How does a binder grip a mostly helical surface where greasy methionines and leucines sit within a few turns of lysine, aspartate and glutamate? Nonpolar side chains favor burial, while charged ones need a partner in exchange for the water they lose. That was the problem posed by this site on an EthD domain-containing protein from Sphingomonadales.

The target sequence was: MQIKVIYCLTRKEGISRDSFQTYWRGRHAGLVKERAEAIGMVRYVQSHSYDTAMNGAMAAARGGLDGYDGVMEGWWDSEEQAMAALTSPEGQKAMADLLDDEGEFIDFARSPIFMTHEHVIC

The binder, a nanobody, started as: QVQLQESGGGLVQPGGSLRLSCAASGSLFEVYTMGWYRQAPGKQREQVATIYKRGRAEYADSVKGRFTISRDNAKNTVYLQMNSLKPEDTAVYYCNARLAFPLTEGGNSWGQGTQVTVSS

Predicted starting complex, target first:
Amino acid sequence: MQIKVIYCLTRKEGISRDSFQTYWRGRHAGLVKERAEAIGMVRYVQSHSYDTAMNGAMAAARGGLDGYDGVMEGWWDSEEQAMAALTSPEGQKAMADLLDDEGEFIDFARSPIFMTHEHVIC
Amino acid sequence: QVQLQESGGGLVQPGGSLRLSCAASGSLFEVYTMGWYRQAPGKQREQVATIYKRGRAEYADSVKGRFTISRDNAKNTVYLQMNSLKPEDTAVYYCNARLAFPLTEGGNSWGQGTQVTVSS
């Protein structure tokens, strides 16, 4: 069964959303491209939050929280395939590189990361 | 899995300096996130400093500007340089190693600790 990681990103204190987006789309995305095979990830997508009155309206309608600065999604073909890649020496080296680089722009404490199963409804 | 051994603790006067070392045994030391934690009597263990594979470091606010974490991947060793020591820095200091994607049992390792006492 295909699995997907979701990473809901909050930017580090002291950087603008523009700086966060530039780093994420540029330097970090380049590193992900270089490391994707080693971690076995078969697809990687960045969803960048943008300013729109819809954000506030949707949150207010639900009494909800402010949104994140973006969402990263990564896919593996299966949990078995993911575990094989991620536990390999090459996968561990790649994950350590990625974790280090995330600390340049991501506030780890406010950025939840979790595994999901994707169900396409429409 | 990695095993960790701290050294370099001791008694020092306020304003003094100490350098802690943590020697790691095992392969792939470079992939671990290394850190120093401390625990004073009657308090919870707290993060002091963390260093990632490529050298980016994070510090607790209480030690910023006074403590420096560094790593030598060739020697499988992490260091904590502690300057301008204060009595409130008195604690047992623990070395920690974590993997970015933790394996079940082998992704989080602790040393036995080394005592640092800052007193007149």

Residues are numbered sequentially along each chain, without an antibody numbering scheme. Every structure and outcome here came from computation, and none was measured in an experiment.

We began with F101N in the binder's CDR3, and it scored below the starting design. Phe101 had rested against the target's Met83 and Leu86, with a backbone hydrogen bond to Gln92. Asparagine still touched Leu86 and hydrogen-bonded to its backbone, but gave up the other contacts. A small amide was probably a poor substitute for an aromatic ring on this nonpolar patch, and the starting design remained the current lead.

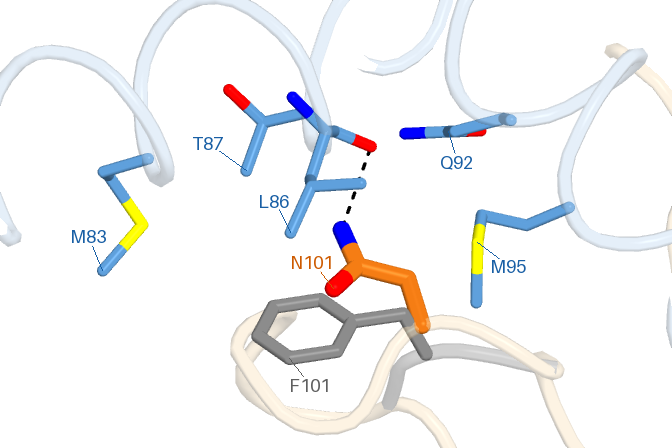
F101N is shown near target Met83, Leu86 and Gln92, with the old side chain gray, the new one orange and target residues blue. In every panel, a dashed line is a polar contact in that particular model; the text counts only contacts that most of the models share.

The next candidate, Y52V in CDR2, also scored below the current lead. Tyr52 had spanned the target's Leu99 and Asp100, whereas valine reached only Asp100. Next door, binder Lys53 stopped packing against target Ala96 and Asp97, which suggested that shortening this side chain unsettled the loop.

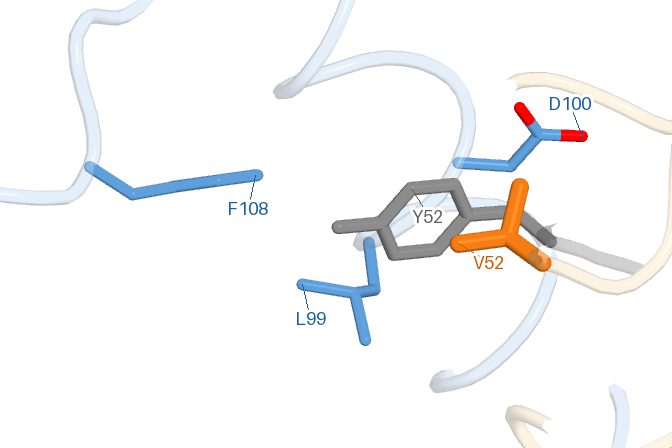
Y52V is shown beside target Leu99, Asp100 and Phe108.

Pairing E30Q in CDR1 with Y52M gave a candidate that scored far below the current lead. It could not be placed reliably on the target, leaving no new contacts to read. Binder Glu30 had only grazed target Lys93, so losing the tyrosine was the likelier cause, though the two substitutions were not separated.

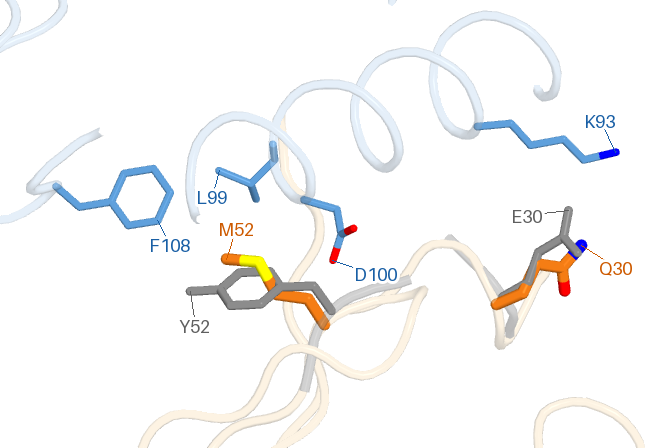
Y52M and E30Q appear with target Lys93, Leu99, Asp100 and Phe108.

R56H in CDR2, together with L103F in CDR3, scored above the current lead. Binder Arg56 had lain against target Gly103 and Glu104, but close to the positive charge of Lys12. Histidine, shorter and mostly neutral, hydrogen-bonded to the Gly103 backbone and used its own backbone to bond to target Asp100. Binder Gly55 also gained a backbone hydrogen bond to Asp100, and binder Glu58 formed a salt bridge with Lys12, so a repulsion seemed to have become an attraction.

Meanwhile, the new phenylalanine covered target Met83, Leu86 and Thr87, where leucine had met only Thr87. Either substitution could have supplied the gain, and both were carried forward.

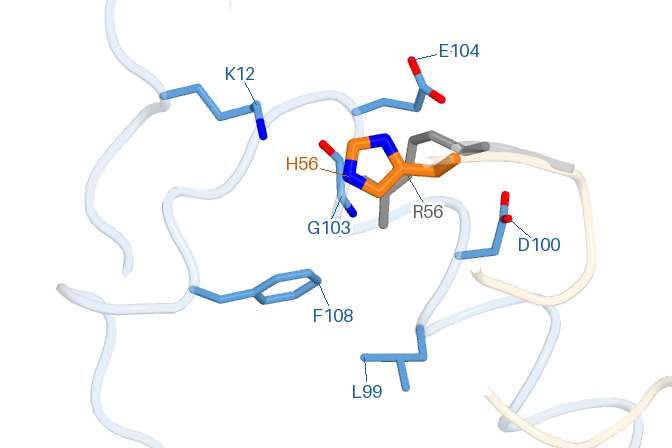
R56H is shown among target Lys12, Asp100, Gly103 and Glu104.

Then came F103T, which scored above the current lead. Threonine gave up the ring's contacts with target Met83, Leu86 and Thr87 and merely brushed Gln92. Binder Phe101, however, picked up target Met83 while letting go of Met95. Perhaps the two rings had been competing for one patch, and a smaller neighbor let Phe101 settle. The current lead now carried His56 and Thr103.

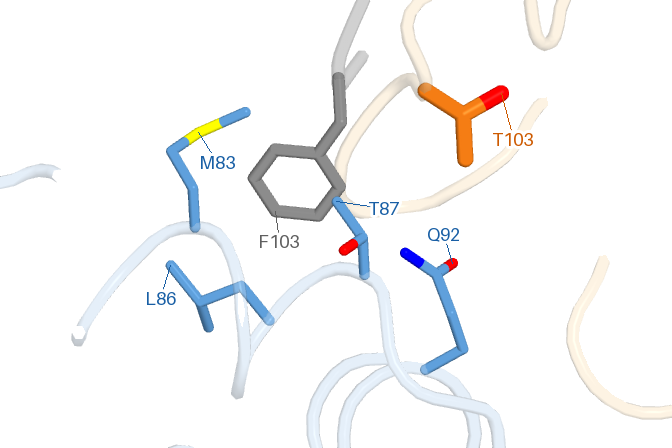
F103T appears beside target Met83, Leu86, Thr87 and Gln92.

A candidate with L28Y and V31L in CDR1 and A100V in CDR3 scored far below the current lead. Tyrosine lost the contact that Leu28 had made with target Pro89, and binder Leu31 kept target Lys93 but lost Gln92. Val100 touched the same target residues as alanine had, Met95 and Leu99. In CDR2, Lys53 and Gly55 both lost hydrogen bonds. The added bulk may have shifted the binder, although no single substitution could be blamed.

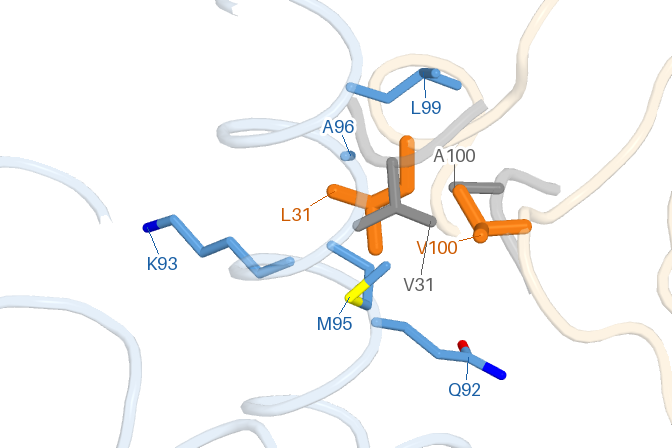
A100V and V31L are shown with target Gln92, Lys93, Met95 and Leu99.

F101N was tried again in this newer background, and scored far below the current lead. The ring had by now been covering target Met83, Leu86 and Thr87, and with asparagine no dependable binding arrangement emerged. In the earlier attempt, binder Leu103 had moved onto Met83 and Leu86. Threonine presumably could not compensate in that way, illustrating how a substitution's cost can depend on its neighbors.

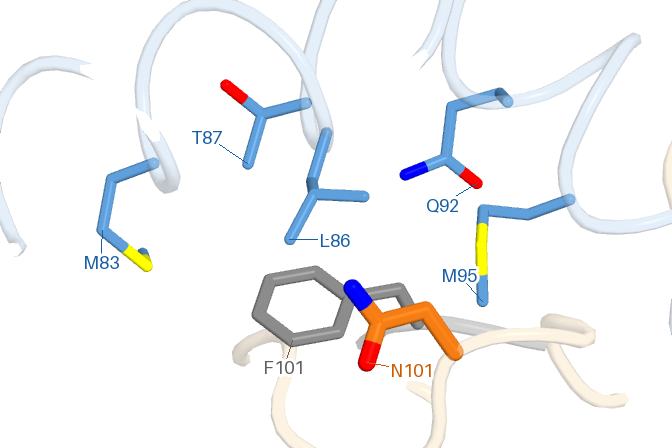
F101N is laid onto the earlier design's pose, near target Met83, Leu86 and Thr87.

T33V, Y52L and A100N, one in each CDR, together scored far below the current lead. Binder position 33 only skimmed target Leu99 before and after. Leu52 kept the tyrosine's contacts with target Leu99 and Phe108 but lost Asp100, and binder Lys53 lost its hydrogen bond and packing. Asn100 added a hydrogen bond to the target's Met95 backbone, yet placed a polar group against Met95 and Leu99. That bond may not have repaid the burial of an amide and the losses in CDR2.

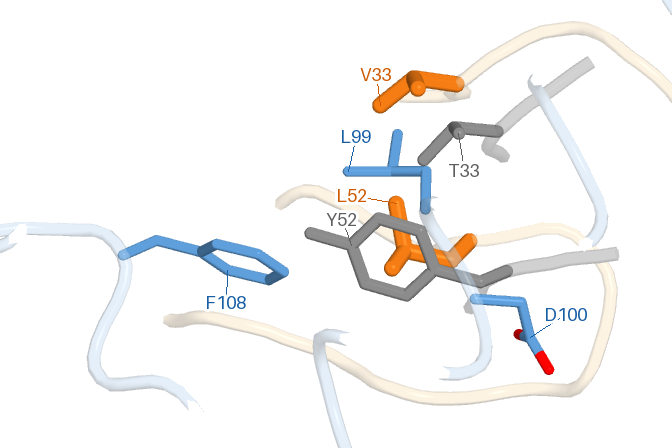
Y52L and T33V appear with target Leu99, Asp100 and Phe108.

On its own, G55P in CDR2 scored far below the current lead. Gly55 had made a backbone hydrogen bond to target Asp100, and the proline variant yielded no trustworthy complex. Proline has no backbone NH to donate and cannot adopt many conformations open to glycine, and either difference could have spoiled this turn.

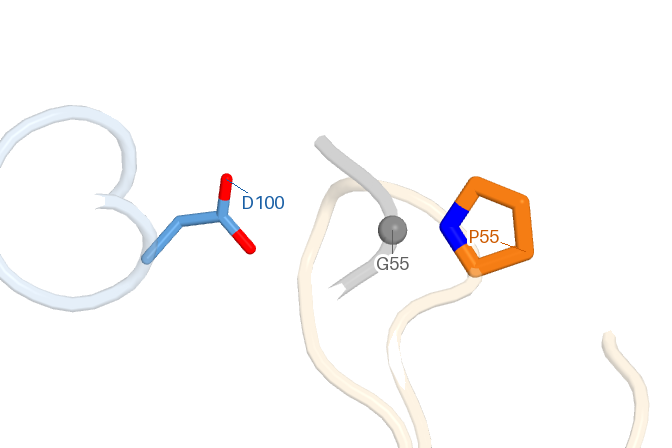
G55P is shown next to target Asp100.

The candidate combining T33N in CDR1 with R54I in CDR2 scored far below the current lead, and its position on the target was uncertain. Binder Arg54, despite lying near the like charge of target Arg35, had formed salt bridges with Asp100 and Asp101. Isoleucine offered those carboxylates no charge to pair with. That was a plausible cost, but the change at the lightly engaged Thr33 could also have mattered.

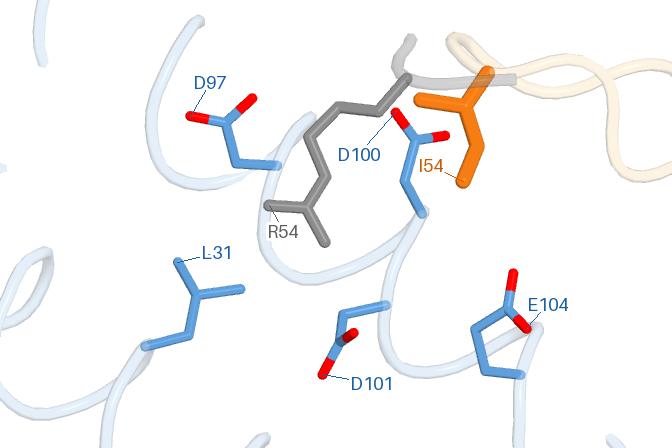
R54I is shown among target Asp97, Asp100, Asp101 and Glu104.

With V31F, K53P and H56L, the next candidate scored far below the current lead. Val31 had nestled against target Gln92 and Lys93, Lys53 had paired with target Asp97, and His56 had hydrogen-bonded to target Asp100 and Gly103. No reliable model showed what replaced those contacts, so extra bulk, a constrained backbone and a lost polar side chain all remained possible causes.

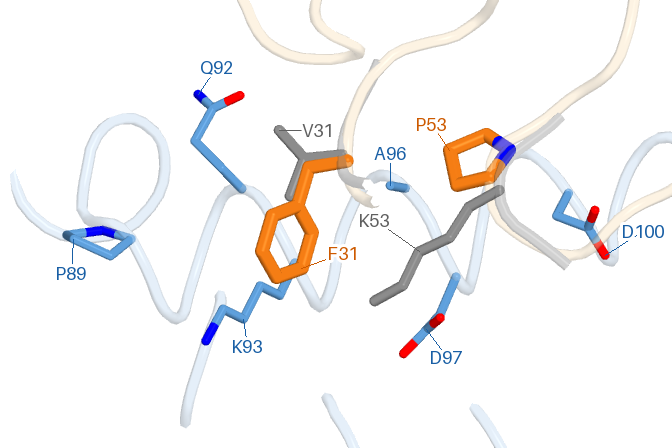
V31F and K53P are laid onto the earlier design's pose, beside target Gln92, Lys93, Ala96 and Asp97.

L28N, K53D and T104D, spread across the three CDRs, scored above the current lead. Reversing the charge at binder position 53 exchanged a salt bridge to target Asp97 for one to Lys93, while preserving contact with Ala96. This helix offered partners of both signs, one turn apart.

There were apparent costs, too. Asp53 sat near the target's acidic Asp97 and Asp100, binder Arg54 lost its salt bridges, and binder Asn28 let go of target Pro89. Binder position 104 made no lasting contact in either form. The contacts therefore did not fully explain the gain, and all three substitutions went forward together.

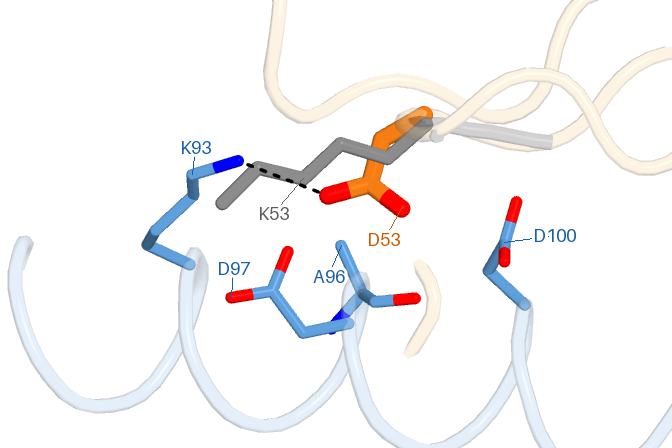
K53D appears with target Lys93, Ala96, Asp97 and Asp100.

D53T with F101G scored far below this new current lead. Threonine removed the charge that paired with target Lys93, and glycine removed the ring covering target Met83, Leu86 and Thr87. With both parts of the interface altered and no credible placement for the binder, the loss could not be apportioned.

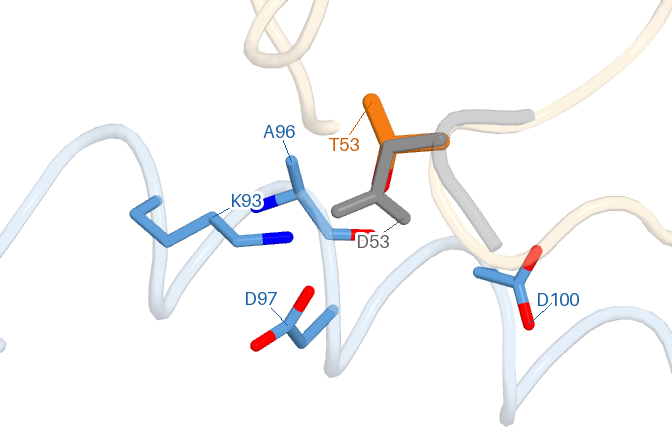
D53T is laid onto the earlier design's pose, near target Lys93, Ala96 and Asp97.

Another candidate brought together Y52W, R54N and F101T, and it scored far below the current lead. Here the modelled nanobody left its former position altogether. Trp52 lay against target Gly26 and Arg27, Asn54 hydrogen-bonded to the backbone of that arginine, and Thr101 scarcely reached target Tyr23. Replacing three residues that had held target Leu99, Asp100 and the Met83 patch probably left too little to favor the original site.

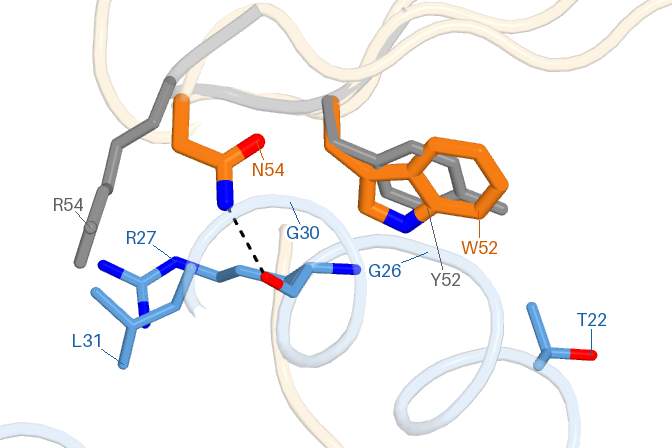
R54N and Y52W are shown near target Gly26 and Arg27, with the old binder laid onto the new pose.

D53L alone scored far below the current lead, isolating an effect of this CDR2 position. Leucine resembles aspartate in shape, but it could not keep the salt bridge to target Lys93 and would have brought hydrocarbon among charged side chains. That explanation remained an inference, because the complex was too uncertain to interpret.

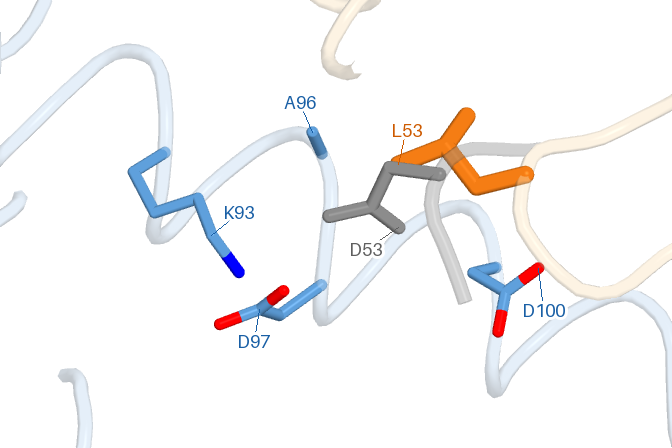
D53L is shown among target Lys93, Ala96, Asp97 and Asp100.

The pair V31D and D53R scored far below the current lead, with no well-defined complex. Aspartate replaced a nonpolar contact against target Lys93, and arginine put a positive charge where that lysine's acidic partner had been. Since lysine had been accommodated at binder position 53 earlier, charge alone was an incomplete explanation. Arginine's shape, the changed background or the loss of Val31 may have contributed.

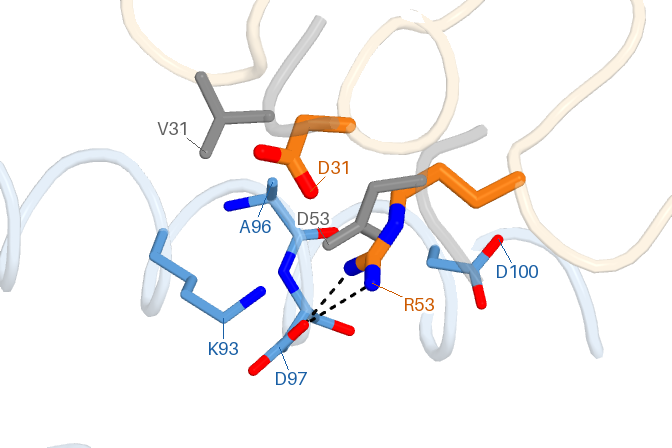
D53R and V31D appear beside target Lys93, Ala96, Asp97 and Asp100.

Y52P in CDR2 scored far below the current lead. Tyr52 had stretched across target Leu99, Asp100 and Phe108, and with proline the binder found no convincing position. Losing the ring and restricting the backbone probably both played a part.

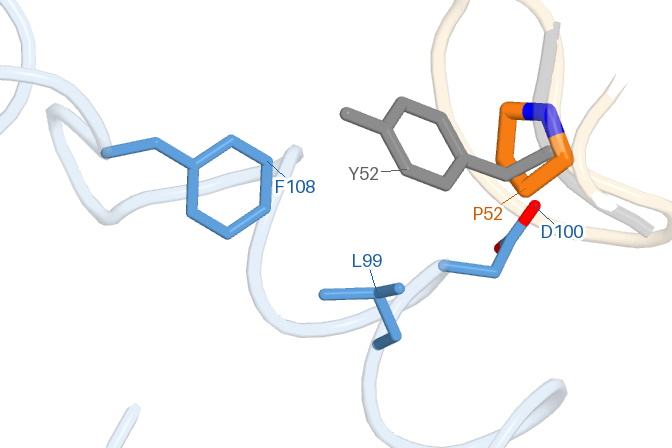
Y52P is laid onto the earlier design's pose, next to target Leu99, Asp100 and Phe108.

The best design overall was thus the one carrying L28N, K53D, R56H, L103T and T104D. It scored far above the starting nanobody, and its interface was predicted with confidence.

Its sequence was: QVQLQESGGGLVQPGGSLRLSCAASGSNFEVYTMGWYRQAPGKQREQVATIYDRGHAEYADSVKGRFTISRDNAKNTVYLQMNSLKPEDTAVYYCNARLAFPTDEGGNSWGQGTQVTVSS

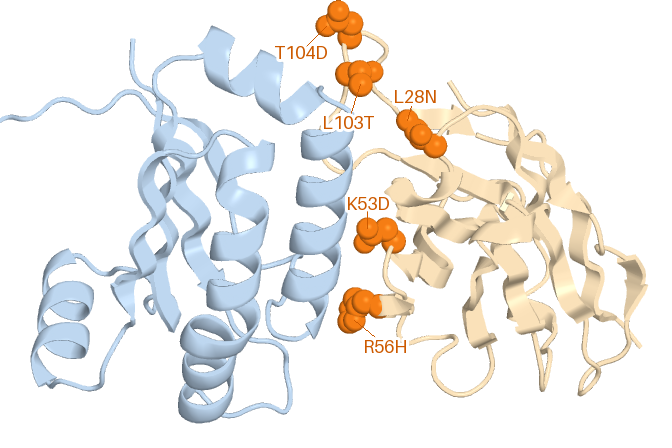
The whole final complex is shown with the target pale blue, the binder pale orange and the side chains that differ from the start as orange spheres.

So what did this target want from a binder? On the nonpolar surfaces, the predictions favored two aromatic anchors: Phe101 on target Met83, Leu86 and Thr87, and Tyr52 across target Leu99, Asp100 and Phe108. Threonine was preferred to another ring at binder position 103. The binder's compact Val31 and Ala100 also stayed, though their replacements were only tested in combinations.

On the charged surfaces, the predictions favored a polar CDR2. The backbones of Arg54, Gly55 and His56 hydrogen-bonded to target Asp100, while Asp53 paired with target Lys93 and Glu58 with target Lys12. For predicted binding, the things to avoid were removing either aromatic anchor, putting proline into CDR2, setting a greasy side chain at binder position 53 and, more tentatively, crowding the small contact residues or holding a positive charge near target Lys12.